A nanobody against the endoribonuclease YoeB

An arginine stands on a strand of the endoribonuclease YoeB from Ligilactobacillus, offering both a charged tip for hydrogen bonds and a long stem to pack against. The site around it also includes a phenylalanine, an isoleucine and a glutamate, bordered by loops and a stretch of helix.

Target sequence: MKLNVTFTTNAWNQMTEVIRTDKRMAKQVIKLIDDTVRNPFSGLGKPEPLKMELQGFWSKRVDKKNRMVYRVTSEAIEIIAIKGHYE

Starting nanobody: EVQLVESGGGLVQPGGSLRLSCAASGRTSGIDAMGWFRQAPGKGRELVASILSDTGSPYYPDSVEGRFTISRDNAKRMVYLQMNSLRAEDTAVYYCAALEILPGGKYPLYWGQGTQVTVSS

In silico complex, binder last:
Amino acid sequence: MKLNVTFTTNAWNQMTEVIRTDKRMAKQVIKLIDDTVRNPFSGLGKPEPLKMELQGFWSKRVDKKNRMVYRVTSEAIEIIAIKGHYE
Amino acid sequence: EVQLVESGGGLVQPGGSLRLSCAASGRTSGIDAMGWFRQAPGKGRELVASILSDTGSPYYPDSVEGRFTISRDNAKRMVYLQMNSLRAEDTAVYYCAALEILPGGKYPLYWGQGTQVTVSS
Repeated sequence: MKLNVTFTTNAWNQMTEVIRTDKRMAKQVIKLIDDTVRNPFSGLGKPEPLKMELQGFWSKRVDKKNRMVYRVTSEAIEIIAIKGHYE
Repeated sequence: EVQLVESGGGLVQPGGSLRLSCAASGRTSGIDAMGWFRQAPGKGRELVASILSDTGSPYYPDSVEGRFTISRDNAKRMVYLQMNSLRAEDTAVYYCAALEILPGGKYPLYWGQGTQVTVSS
């Protein structure tokens, strides 16, 4: 099943900043998104469900400092952040 | 900063319905999601519904799926929780919450005061 990719305004602003300033991270995010549409709950980035206040969201590692935070619907992955690391 | 006030809680029989309301005031710009959490005595808070501000996409955990519906009215700055087919295990204090995503991996949550829902015959 193919899932669409949706960026929130916040996530898209982060992505455009990353594309402009950090091409290696941009490539990693794209690779991670491509994998996530095929494997929303497994695969690259050590996926984990978030808990407590962020229940319903998932996290995959972009790099040591950054995580992609997203939700999965029947039609899409909805990306809410790609920079920063929620603890 | 955003302030949240819940209303609509009460006593209801099993199988009944109840609609909770959450009024948002103050700063609502920058809020990335709104949601409802509940806390039963002796338990932690758990999410029962949320809605993304940008997409309007709802999320429900399995325990309430098909029974609860989150909705919003942006003009009135209101978020609602329609609860149907209520069960005794739905008894809890229900809290409205707002999520903001900030630079540096900060995800502050803002909470209302809570409203009691009691499901009992």

That arginine is the target's Arg71; numbering runs sequentially along each chain, without an antibody scheme. All structures here are computed, and each effect comes from comparing modelled interfaces rather than from measurement. Each variant is made from, and judged against, the parent sequence, meaning the best design so far.

The substitution p.Ser57Ile leaves the nanobody a much weaker predicted binder. In CDR2, Ser57 hydrogen-bonds to the target's Glu78 and, through its backbone, to Arg71. Isoleucine has no hydroxyl and adds bulk beside these charged groups, which may be why the variant cannot be placed with confidence.

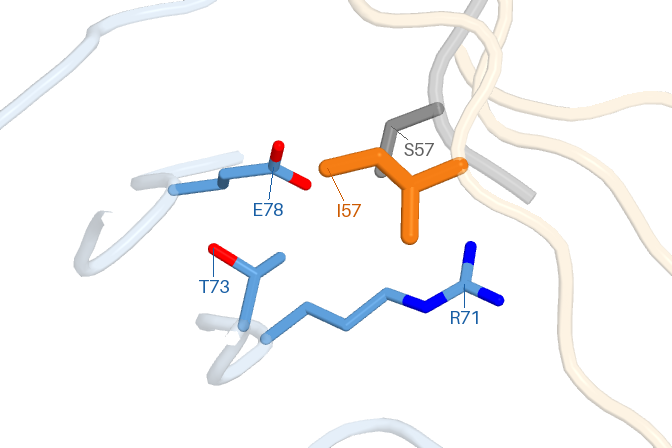
The p.Ser57Ile substitution near Arg71, Thr73 and Glu78, with the old side chain gray, the new one orange and target residues blue. Throughout, dashed lines are the polar contacts of just the one model drawn; a bond that most other predictions lack is treated as absent in the text.

With p.Ile101Pro, predicted binding goes down. Ile101 in CDR3 rests against the target's Ile80, whereas proline meets Asn10 instead, and the binder's Leu52 also loses Ile80. Leaving that hydrophobic side chain less covered is a plausible cost.

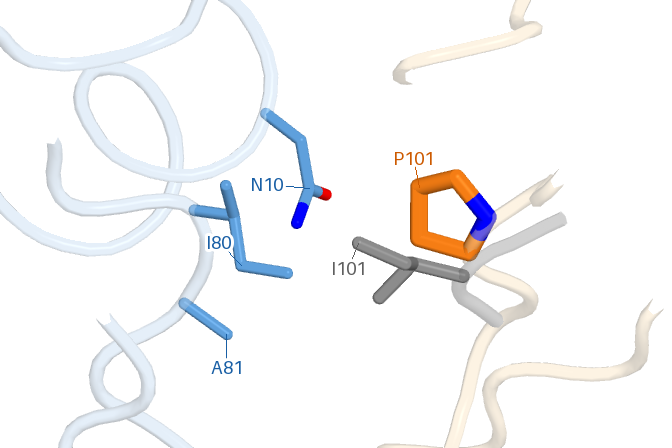
The p.Ile101Pro substitution with target Asn10, Ile80 and Ala81.

The effect of p.Leu52Asp is strongly unfavorable for predicted binding. Leu52 in CDR2 nestles among the target's Phe57, Arg71, Glu78 and Ile80. With aspartate, no reliable binding arrangement emerges, probably because a short, charged side chain suits neither the hydrophobic residues nor Glu78.

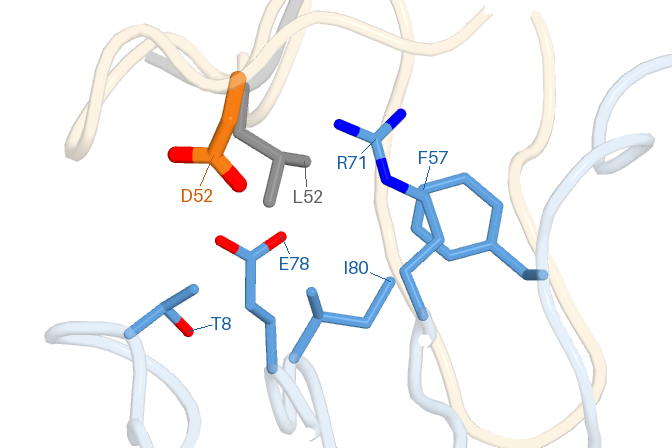
The p.Leu52Asp variant laid onto the parent's pose, among target Phe57, Arg71, Glu78 and Ile80.

Together, p.Asp54Glu + p.Gly104Gln make a stronger predicted binder and become the parent sequence. In CDR2, Glu54 keeps aspartate's packing on target Thr8 and its hydrogen bonds to the side chain and backbone of Thr9, and the longer side chain now packs against Thr9 too. In CDR3, Gln104 only grazes target Gly84, as glycine does. Neither substitution can be credited alone.

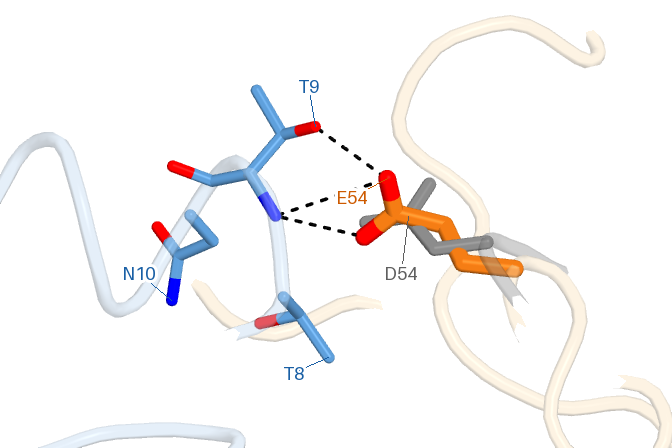
The p.Asp54Glu substitution beside target Thr8, Thr9 and Asn10.

With p.Thr55Val, modelled binding falls below the parent's. Thr55 in CDR2 both packs against and hydrogen-bonds to the target's Glu78. Valine has nearly the same shape and retains only the packing, which points to the hydroxyl as the useful part.

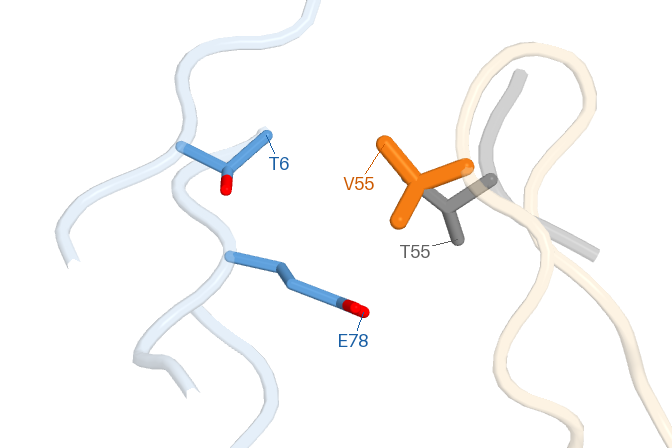
The p.Thr55Val substitution with target Thr6 and Glu78.

The pair p.Asp32Asn + p.Ser50Thr is about neutral for predicted binding and is not kept. In CDR1, Asp32 only brushes target Asn10, and asparagine brushes Thr8 as well. In CDR2, threonine preserves Ser50's hydrogen bond to target Arg71, as another small hydroxyl side chain might.

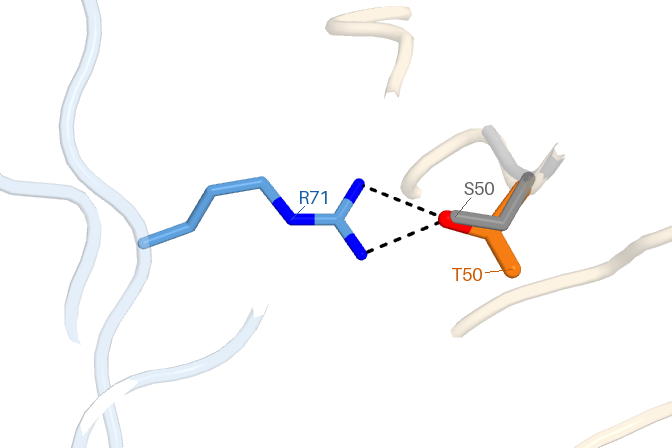
The p.Ser50Thr substitution next to target Arg71.

The substitution p.Lys106Gly yields a stronger predicted binder and is carried forward. Neither residue holds a steady target contact at this CDR3 position. Nearby, however, Ile101 gains packing on target Asn10 and the Leu102 backbone bonds to target Gln14, while Leu99 loses target Phe57. Glycine's flexibility may let the loop settle differently.

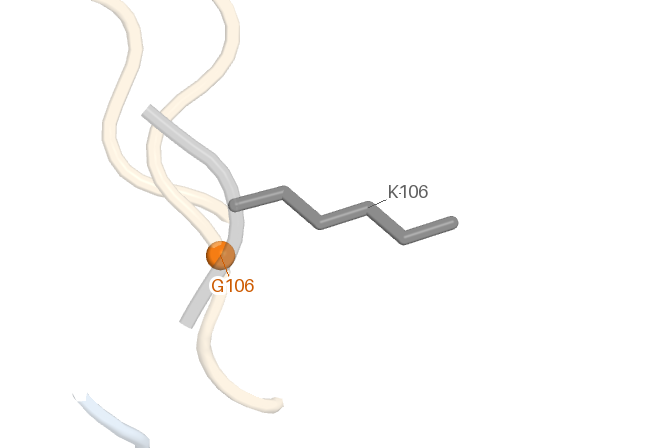
The p.Lys106Gly substitution, with no target residue close enough to draw.

With p.Leu99Phe, predicted binding drops. Leu99 in CDR3 lies against the target's Leu54, and the ring also reaches target Leu50 and Phe57. But the nanobody shifts: despite new contacts elsewhere, its Leu52 leaves Ile80 and its Thr55 leaves Glu78. The larger side chain seems to fit at CDR2's expense.

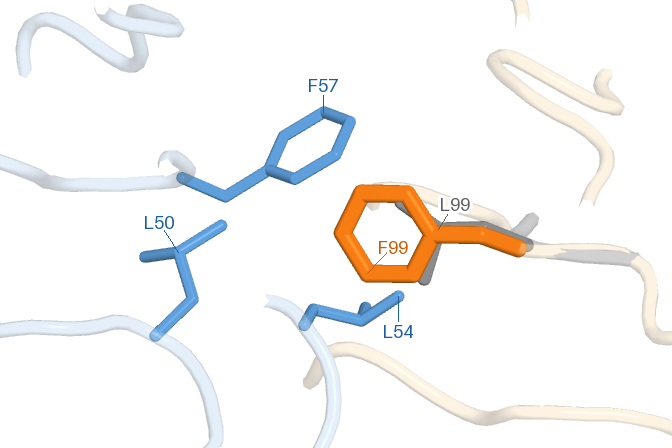
The p.Leu99Phe substitution with target Leu50, Leu54 and Phe57, the old binder laid onto the new pose.

At the same position, p.Leu99Met is strongly unfavorable for modelled binding. Methionine keeps target Leu54 and adds Phe57, and the binder's Trp111 gains target Glu53. These contacts do not explain the loss, but neither hydrophobic alternative matches leucine.

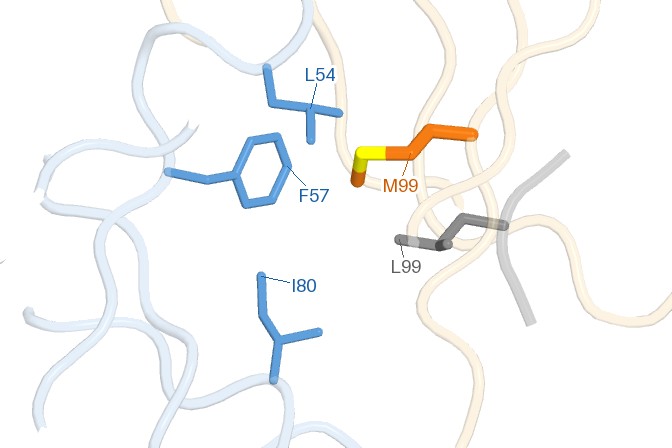
The p.Leu99Met substitution with target Leu54, Phe57 and Ile80.

Combined in CDR3, p.Pro103Leu + p.Tyr107His leave a weaker predicted binder. Proline only skims target Gln14 and Lys83, while leucine packs on Lys83 and Gly84. Tyr107 spans the target's Leu54, Val69, Ala81, His85 and Tyr86; histidine trades these for packing and a hydrogen bond with Glu53. The nanobody moves, losing the Ile101 contact with target Asn10 and the Leu102 bond to target Gln14. Giving up tyrosine's broad packing may matter, but the substitutions are not separated.

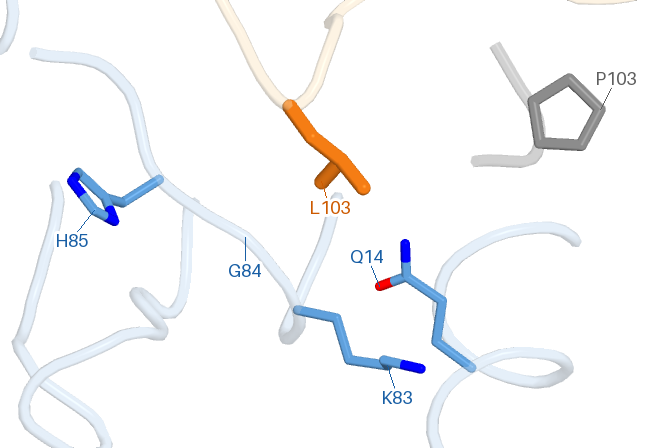
The p.Pro103Leu substitution with target Gln14, Lys83 and Gly84, the old binder laid onto the new pose.

With p.Ser50Gln, predicted binding declines. Glutamine keeps serine's bond to target Arg71, adds one to the Gln55 backbone and packs on Phe57. Yet the binder's Leu52 loses Ile80 and its Thr55 loses Glu78, as with p.Leu99Phe. Since threonine appears tolerated here, the extra length may be unsettling CDR2.

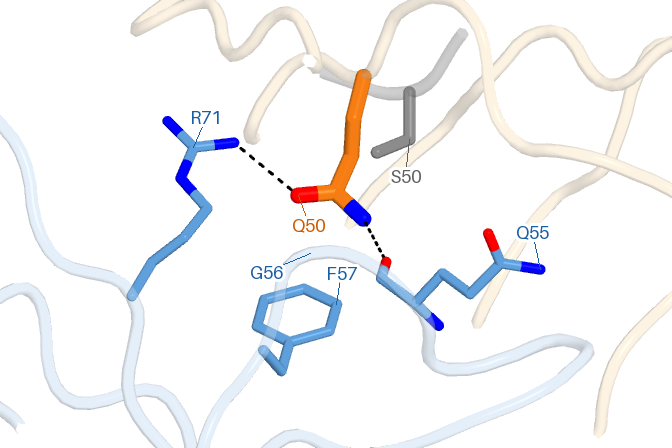
The p.Ser50Gln substitution with target Gln55, Phe57 and Arg71.

The effect of p.Pro108Gln is favorable for predicted binding, and it joins the parent sequence. Neither side chain steadily touches the target, so removing proline's constraint probably acts through the shape of CDR3. Leu99 regains target Phe57, and the backbones of Ile101 and Gly106 bond to target Asn10 and Tyr86, respectively. In exchange, Ile101 stops packing on Asn10 and Tyr107 leaves target Val69.

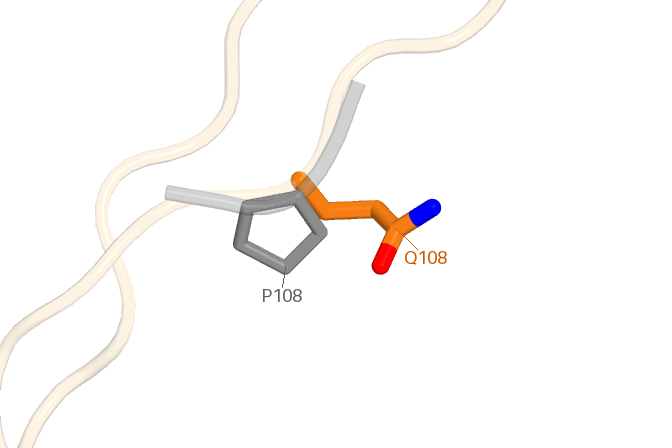
The p.Pro108Gln substitution, with no target residue near enough to show.

The substitution p.Gly105Glu makes a far weaker predicted binder. Gly105 in CDR3 lightly touches the target's Gln14, Lys83, Gly84 and Tyr86, whereas glutamate finds no lasting partner. The nanobody repositions, and its Gly30 and Asp32 lose the contacts they now have with target Asn10. The loop may need glycine's small size or backbone freedom here.

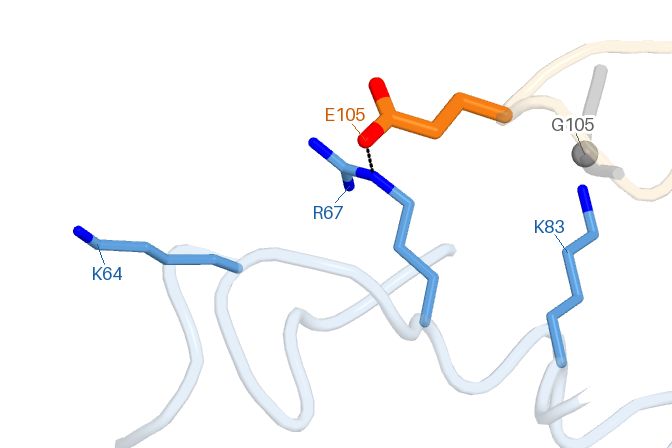
The p.Gly105Glu substitution with target Lys64, Arg67 and Lys83, the old binder laid onto the new pose.

With p.Glu54Gln, predicted binding stays about level, and the parent stands. Glutamine preserves the packing on target Thr8 and the hydrogen bonds to Thr9, though not the packing on Thr9. The negative charge therefore seems dispensable.

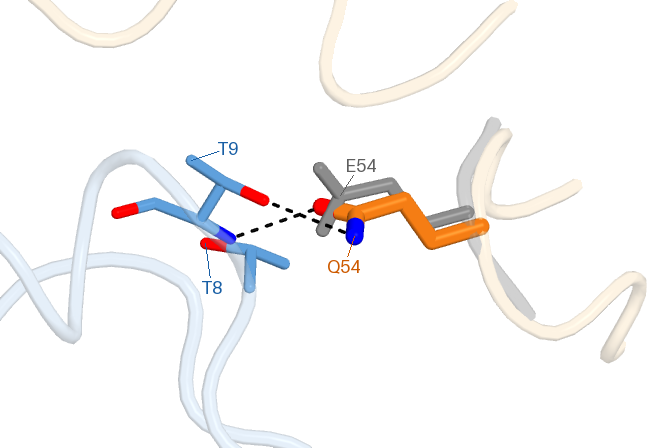
The p.Glu54Gln substitution beside target Thr8 and Thr9.

The substitution p.Asp32Phe is strongly unfavorable for computed binding. In this parent, Asp32 packs against and hydrogen-bonds to target Asn10. Phenylalanine turns to target Phe57 and Ile80 instead; the binder's Gly30 and Ile101 lose their backbone bonds to Asn10, and its Leu99 loses Phe57. The new packing apparently cannot replace the polar network around Asn10.

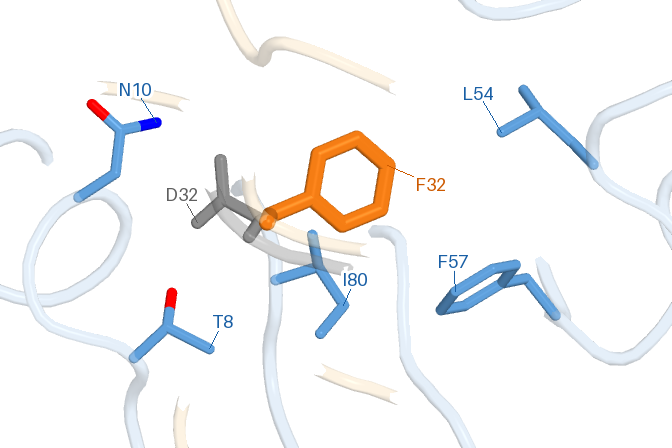
The p.Asp32Phe substitution with target Asn10, Phe57 and Ile80.

The substitution p.Tyr59Phe leaves a roughly equal predicted binder and is not adopted. Tyr59 in CDR2 lies against the target's Gln55, Gly56 and Arg71, and phenylalanine keeps all but Arg71. The hydroxyl appears to add little.

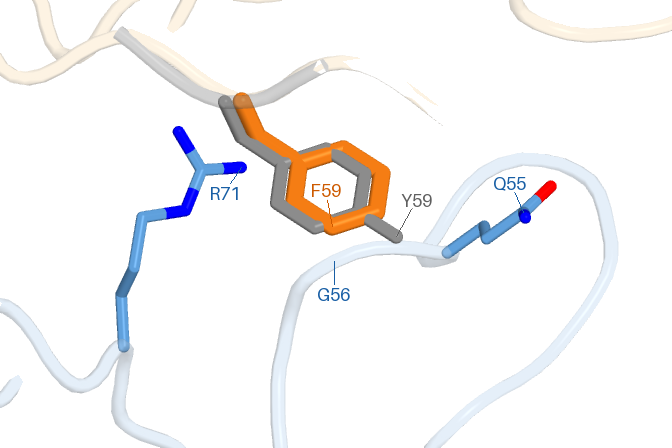
The p.Tyr59Phe substitution with target Gln55, Gly56 and Arg71.

The best design overall carries p.Asp54Glu + p.Gly104Gln + p.Lys106Gly + p.Pro108Gln. It is predicted to bind far better than the starting nanobody, with a confidently modelled interface in which Gln104 now hydrogen-bonds to target Lys83.

Final nanobody: EVQLVESGGGLVQPGGSLRLSCAASGRTSGIDAMGWFRQAPGKGRELVASILSETGSPYYPDSVEGRFTISRDNAKRMVYLQMNSLRAEDTAVYYCAALEILPQGGYQLYWGQGTQVTVSS

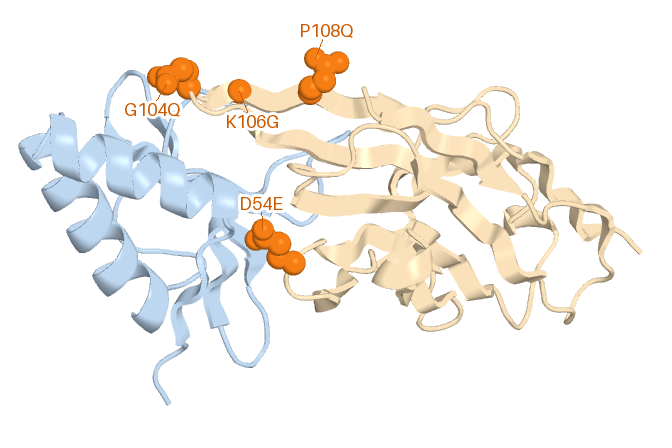
The final complex, with the target pale blue, the binder pale orange and side chains that differ from the start as orange spheres.

For this target, the predictions favor hydrophobic packing ringed by hydrogen bonds. The binder's Leu52, Leu99 and Ile101 cover the target's Leu54, Phe57 and Ile80, with Tyr107 extending the cover to Tyr86. Small hydroxyl side chains at binder positions 50, 55 and 57 suit target Arg71 and Glu78. Binder position 54 takes glutamate or glutamine toward target Thr9, position 32 favors a small polar residue toward Asn10, and position 59 accepts tyrosine or phenylalanine. The framework's Phe37 and Leu47 rest on target Glu53 and Gln55, though neither is varied.

In CDR3, the predictions favor glycine at 105 and 106 and glutamine over proline at 108, with the loop's backbone bonding to target Asn10, Gln14 and Tyr86. They disfavor charge at binder position 52, proline at 101, hydrophobic replacements at 55 and 57, and longer or bulkier side chains at 32, 99 and 105, or glutamine at 50. Extra contacts alone are a poor guide, especially when they displace ones the parent already makes.